# A nanobody interface with an Opitutae acyl carrier protein

The starting design was a nanobody (VHH) modelled against a helix and the adjoining loop of an acyl carrier protein from Opitutae. All structures and binding effects were computational predictions, and none was measured experimentally.

Target sequence: MTIEQFVSVFAGALDGVKPGELCADTAFKKLPTWDSLAILTVTDAIEVEFSVLLTKTDFAAAETIQDLYEVVKTKKG

Starting design: DVQLQESGGGLVQAGGSLRLSCAASGSILGLLKIGWWRQAPGKEREFVARILVGKPPELADSVKGRFTISIDSAENTLALQMNRLKPEDTAVYYCFAMSDGQYWGQGTQVTVSS

Backbone model:
Amino acid sequence: MTIEQFVSVFAGALDGVKPGELCADTAFKKLPTWDSLAILTVTDAIEVEFSVLLTKTDFAAAETIQDLYEVVKTKKG
Amino acid sequence: DVQLQESGGGLVQAGGSLRLSCAASGSILGLLKIGWWRQAPGKEREFVARILVGKPPELADSVKGRFTISIDSAENTLALQMNRLKPEDTAVYYCFAMSDGQYWGQGTQVTVSS
Repeated sequence: MTIEQFVSVFAGALDGVKPGELCADTAFKKLPTWDSLAILTVTDAIEVEFSVLLTKTDFAAAETIQDLYEVVKTKKG
Repeated sequence: DVQLQESGGGLVQAGGSLRLSCAASGSILGLLKIGWWRQAPGKEREFVARILVGKPPELADSVKGRFTISIDSAENTLALQMNRLKPEDTAVYYCFAMSDGQYWGQGTQVTVSS
């Protein structure tokens, strides 16, 4: 998977986010839409699309969408 | 805490069918998500199917058209109907639930012989 695909899946899971509005450098925890529902929907999208299950620890350790992308790549092997 | 127990695994010939069941300790309709993952020998655990409670199910592309996932609210169980089984479906199948945390069953072995 590419970073572009990952950003697209991430953004698609968030309510009220338009296509192309986010990038790899986005500090997602600072988004006004970032809440417990967003965590659930992003976790679910990554599970369905990439067969990777992210944990609360994974989200806590990541600052940007790029950081999460690296976690997912590592878990996929 | 959610406790999950799988059943229905076994040995089946290619082209055959199996139905897996997962019993939950509390009401399944009170969960956020319930589903199935699998792990073949020497491979990472992979997503199979899930239901976000109250919404249509989602299945992995590799099993779409062959597998069906459903909740039996009367029995308080999650089911996975597996049809047209292939040797590559051989794996330990795990029930997975999400509520206040992530919970896994102990798994049930499915073996598909050629």

Numbering is sequential along each chain rather than by an antibody scheme, and residues belong to the binder unless marked as the target's. K33 in CDR1 formed salt bridges with target D44 and E47. In CDR2, R50 paired with target D44, and L52 lay against that residue.

Framework W37 and F47 covered the end of the helix and the start of the loop, with a backbone hydrogen bond linking F47 to target S51. Framework W104 and the CDR3 residues F96 and Q102 gathered around target L53, and Q102 hydrogen-bonded to the backbone of target L54. Each variant was made from, and compared with, the best design so far, called the reference.

## The acidic helix and its hydrophobic neighbours

Swapping E to K at position 58 and F to L at position 96 gave a predicted gain. Residue 58 only grazed target V48 before and after, residue 96 stayed against target L53, and L52 gained contact with target L40. A positive charge may have suited the acidic surface better, but neither swap was isolated. This variant became the reference.

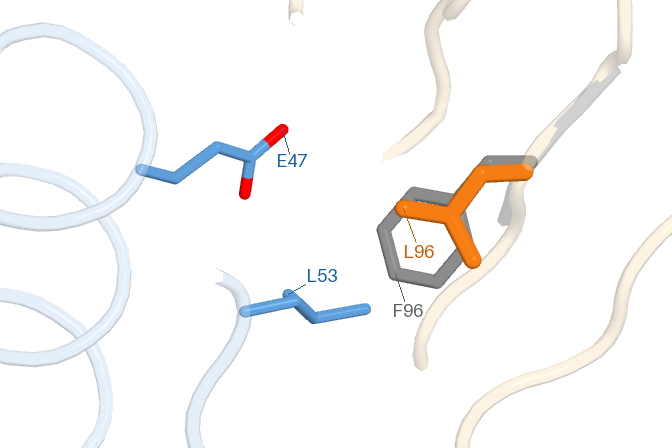
F to L at position 96 near target E47 and L53, with the old side chain gray, the new one orange and target residues blue. Only one of the repeated predictions is pictured each time, with dashes for its possible hydrogen bonds; the description keeps to bonds found in a majority of the models.

For R to N at position 50, the predicted effect was large and positive. The arginine's salt bridge to target D44 gave way to hydrogen bonds with both target D44 and E47, and K58 now formed a salt bridge with target D44. The compact amide probably engaged both acids while leaving room for the lysine. The swap was carried forward.

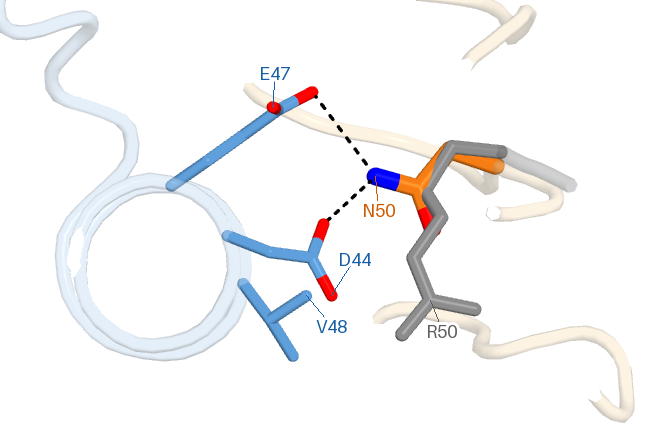
R to N at position 50, with target D44, E47 and V48.

M to F at position 98, in CDR3, left predicted binding about the same. Methionine had only brushed target L40 and T43, whereas the ring rested on target L40. Hydrogen bonds from N50 to target E47 and from Q102 to target L54 disappeared, perhaps offsetting the added packing. The reference was retained.

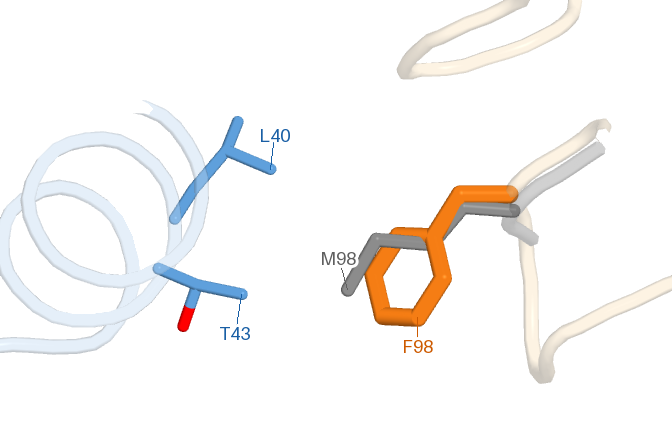
M to F at position 98, with target L40 and T43.

Combining N to R at position 50, K to R at position 58 and L to F at position 96 produced a large predicted loss. R50 paired with target D44 alone, R58 turned from that acid to target E49, and W37 lost a hydrogen bond to target E47. Residue 96 stayed on target L53. Added positive charge thus seemed a poor substitute for the earlier arrangement of polar contacts.

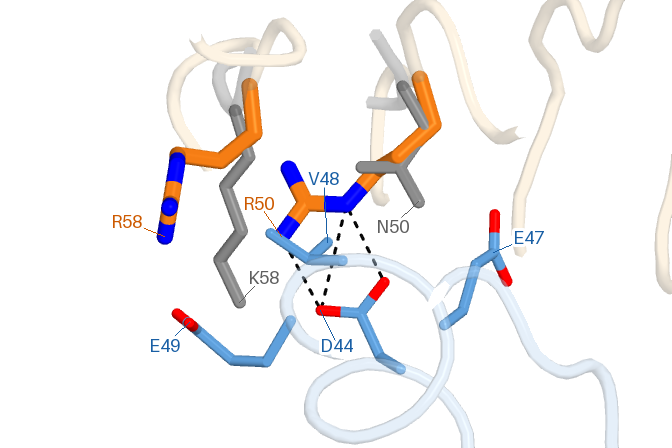
N to R at position 50 and K to R at position 58, with target D44, E47, V48 and E49.

A variant with N to D at position 50, L to F at position 52 and Q to E at position 102 was expected to be a much weaker binder. D50 put a negative charge beside target D44 and E47, likely replacing hydrogen bonding with repulsion. E102 left target L53 and L54 for target T55. F52 extended its packing to target L37 and T41, and M98 reached target L53, but these additions did not compensate.

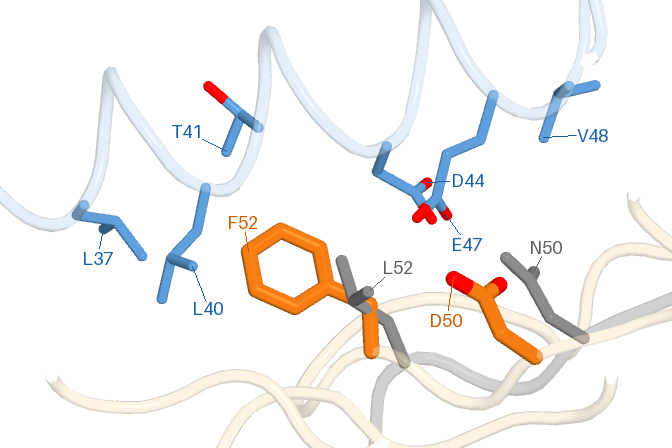
L to F at position 52 and N to D at position 50, with target L37, L40, T41, D44 and E47.

## The target loop and the surface around target L40

L to S at position 52, L to M at position 96 and Q to N at position 102 together gave a predicted loss. S52 exchanged packing on target L40 and D44 for a hydrogen bond to the latter, while M96 kept contact with target L53. The shorter N102 lost the backbone hydrogen bond and scarcely reached the loop. Reduced packing at positions 52 and 102 was a plausible cause.

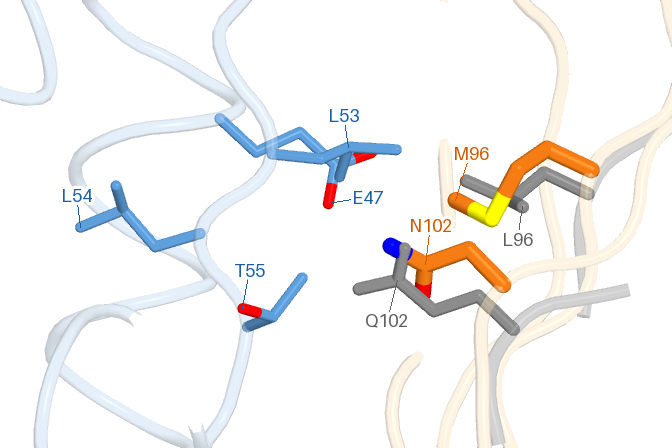
Q to N at position 102 and L to M at position 96, with target E47, L53, L54 and T55.

With N to H at position 50, K to D at position 58 and Q to Y at position 102, the predicted effect was negative. H50 still hydrogen-bonded to both acids, and Y102 preserved the contacts with target L53 and L54. The clearest difference lay at position 58, where a salt bridge to target D44 became a close approach of like charges, making D58 the likeliest liability.

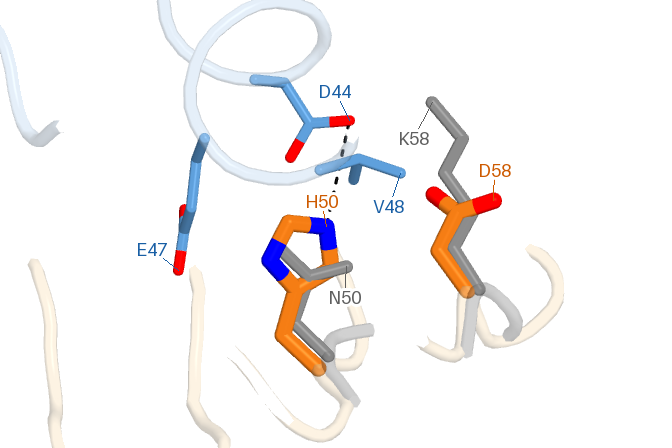
N to H at position 50 and K to D at position 58, with target D44, E47 and V48.

Swaps of L to G at position 32, L to F at position 52 and L to F at position 96 led to a large predicted loss. L32 in CDR1 had rested on target L40, and glycine made no lasting contact. Both phenylalanines kept their predecessors' contacts, with F52 adding target T41. Lost packing or a more flexible CDR1 could have been responsible, although the bulkier rings could not be excluded.

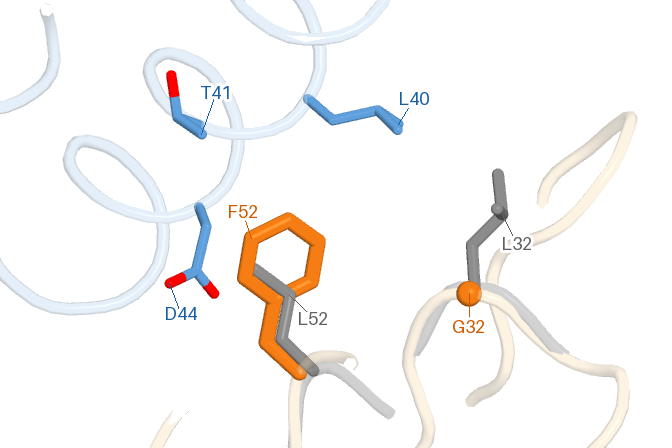
L to F at position 52 and L to G at position 32, with target L40, T41 and D44.

The variant carrying L to F at position 32, N to T at position 50 and K to L at position 58 was expected to bind far more weakly. F32 maintained contact with target L40, but T50 hardly met the acids that asparagine had bonded to. L58 lay against target D44 and V48 without a salt bridge. The carboxylates were probably left short of polar partners.

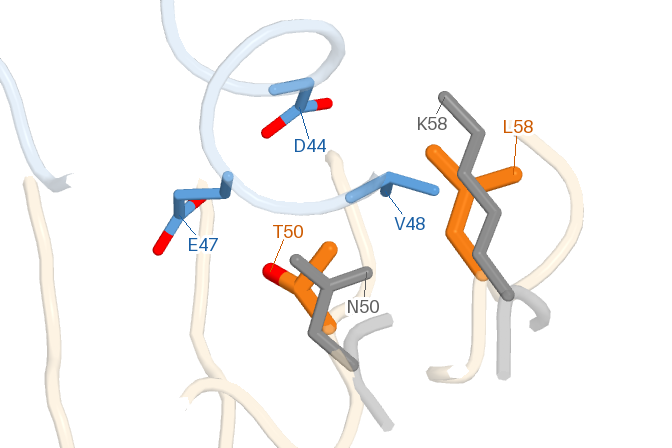
K to L at position 58 and N to T at position 50, with target D44, E47 and V48.

## CDR1 and CDR2 around target D44

L to R at position 52 had an essentially neutral predicted effect. Arginine stayed against target D44, without forming a salt bridge, and gave up the contact with target L40. That particular leucine contact therefore appeared dispensable. The reference was unchanged.

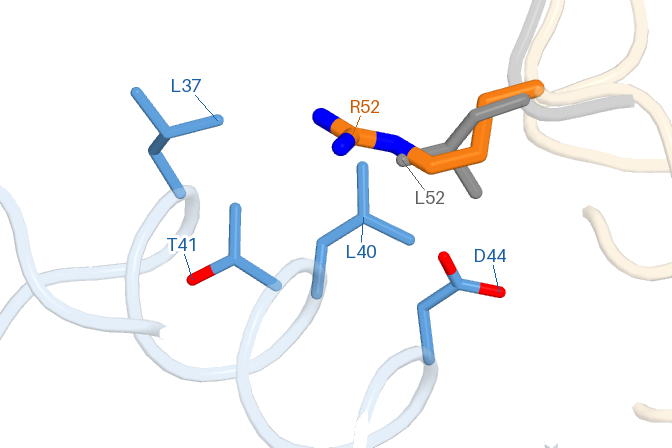
L to R at position 52, with target L37, L40, T41 and D44.

K to R at position 33 caused a large predicted loss. Lysine had bridged target D44 and E47, whereas arginine paired only with the latter, and Q102 also lost its hydrogen bond to target L54. Because the charge was conserved, the result suggested that the broad guanidinium group fitted between the acids less well than lysine's small amino group.

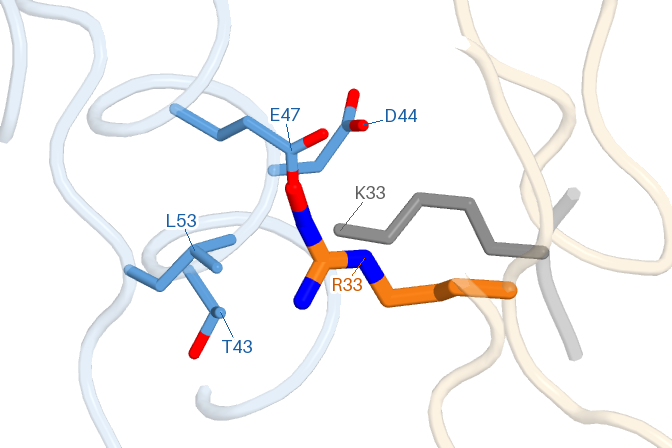
K to R at position 33, with target T43, D44, E47 and L53.

For N to S at position 50 with L to F at position 52, the predicted effect was strongly negative. In the reference, these positions had bonded to the two acids and covered target L40 and D44. The variant could not be placed reliably on the target, so no new contacts could explain the result.

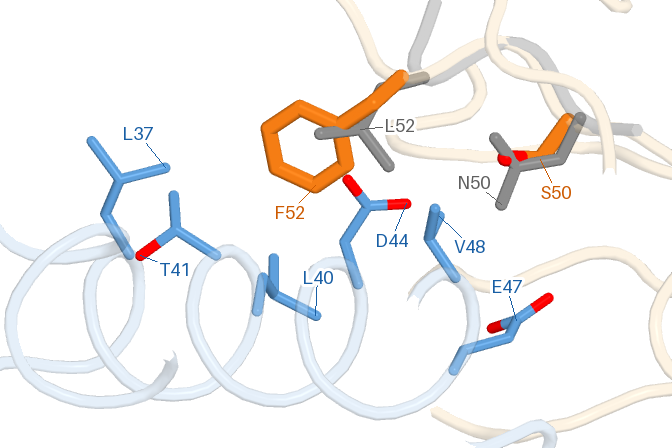
L to F at position 52 and N to S at position 50, with target L40, T41, D44 and E47.

K to R at position 33, N to S at position 50 and L to F at position 52 likewise yielded a large predicted loss. The binding geometry was again too uncertain to interpret. The outcome agreed with those of the two preceding variants, whose swaps this one combined.

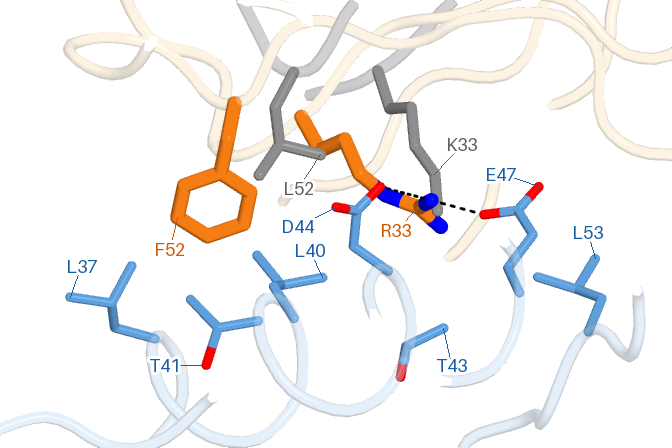
K to R at position 33 and L to F at position 52, with target L40, T43, D44 and E47.

On its own, K to L at position 58 was expected to make a much weaker binder. Leucine preserved the packing on target V48 but could not form the salt bridge to target D44. This isolated swap pointed to the charged tip as the lysine's main contribution.

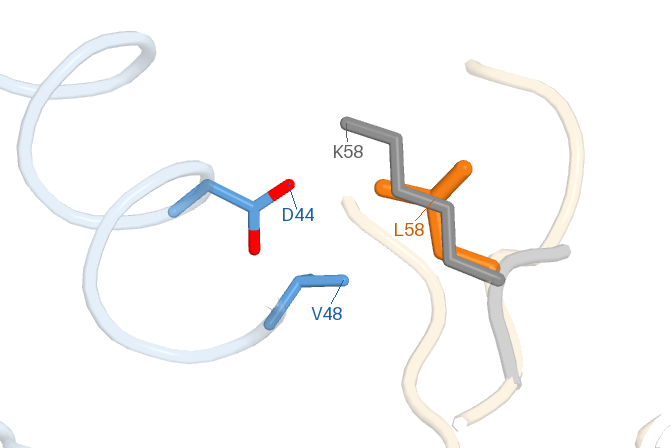
K to L at position 58, with target D44 and V48.

## CDR3 and target L53

L to N at position 52, L to Y at position 96 and Q to L at position 102 resulted in a predicted loss. N52 traded its packing for a hydrogen bond to target D44, and Y96 left target L53 to touch and hydrogen-bond with target E47. L102 lost the backbone bond and only skimmed target L53. The new polar contacts apparently did not repay the reduced hydrophobic contact.

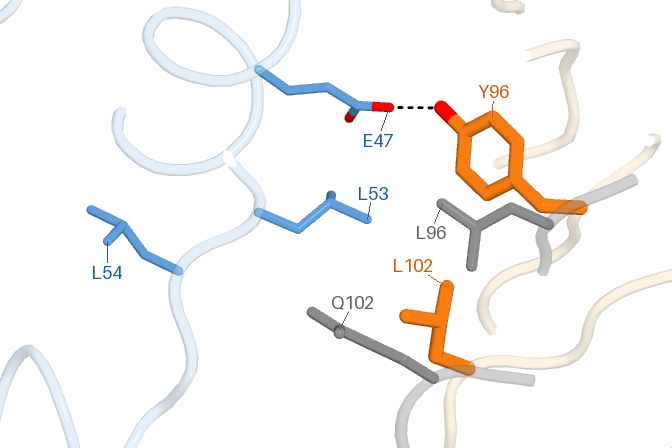
L to Y at position 96 and Q to L at position 102, with target E47, L53 and L54.

G to S at position 30, L to F at position 96 and M to F at position 98 resulted in a predicted gain. Residue 30 had no persistent target contact in either form. F96 kept the contact with target L53, F98 settled on target L40, and Q102 lost its backbone hydrogen bond. Since F98 alone had been neutral, the gain seemed to need at least one other swap, but the contacts did not show which. All three entered the reference.

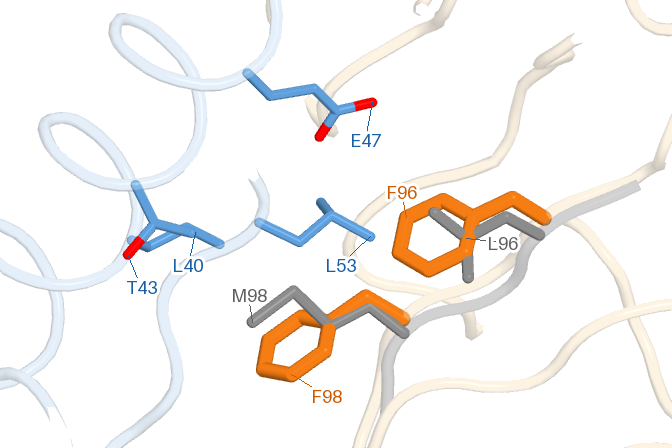
L to F at position 96 and M to F at position 98, with target L40, T43, E47 and L53.

Pairing K to Y at position 58 with Q to F at position 102 had a large negative predicted effect. Y58 remained on target V48 but lacked the salt bridge to target D44. F102 lay on target L53 as glutamine had, while F96 shifted from there to target E47. The missing salt bridge was a likely cause, given the earlier result with L58, and the CDR3 rearrangement may have contributed.

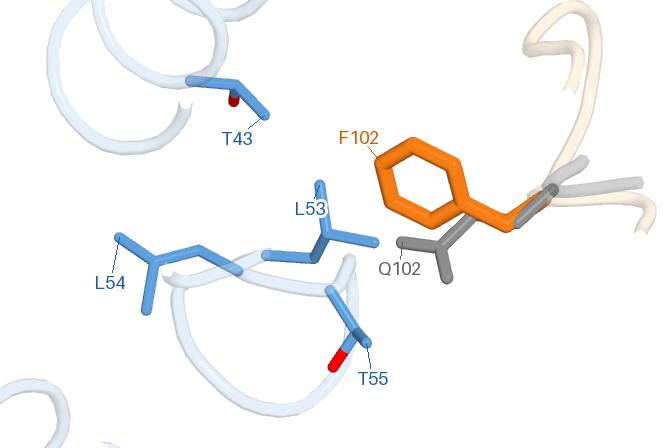
Q to F at position 102, with target T43, L53, L54 and T55.

## The interface as a whole

The best design carried G to S at position 30, R to N at position 50, E to K at position 58 and M to F at position 98, with position 96 back at its original F. It was expected to be a much stronger binder than the starting design, and its interface was modelled with confidence.

Final design: DVQLQESGGGLVQAGGSLRLSCAASGSILSLLKIGWWRQAPGKEREFVANILVGKPPKLADSVKGRFTISIDSAENTLALQMNRLKPEDTAVYYCFAFSDGQYWGQGTQVTVSS

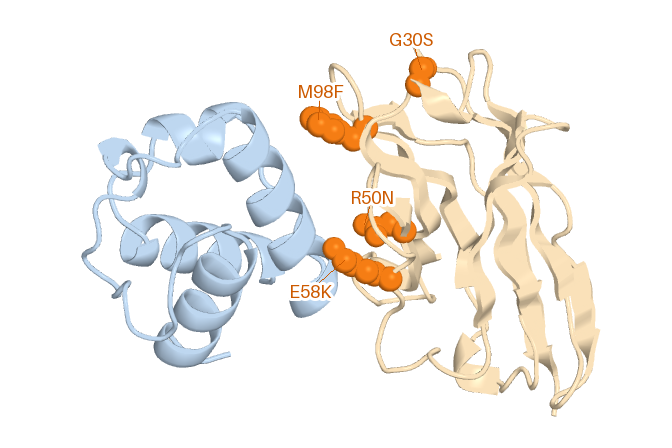
The final complex, with the target pale blue, the binder pale orange and side chains that differ from the start as orange spheres.

The predictions favored a specific set of partners for target D44 and E47: lysine at position 33 bridging both, asparagine at position 50 hydrogen-bonding to both, and lysine at position 58 pairing with target D44. A single swap supported each of these choices.

Around this polar centre, the favored design covered target L53 with W37, F96, Q102 and W104, and target V48 with F47, although the framework aromatics were never varied. Both L and F at position 96 appeared in predicted gains, and the backbone hydrogen bond from Q102 seemed optional. L52 and F98 covered target L40, with R tolerated at position 52.

The predictions argued most directly against arginine at position 33 or 50 and against removing the positive charge at position 58. Acids facing target D44, serine or threonine at position 50, glycine at position 32 and phenylalanine at position 52 also accompanied predicted losses, but only in combination with other swaps.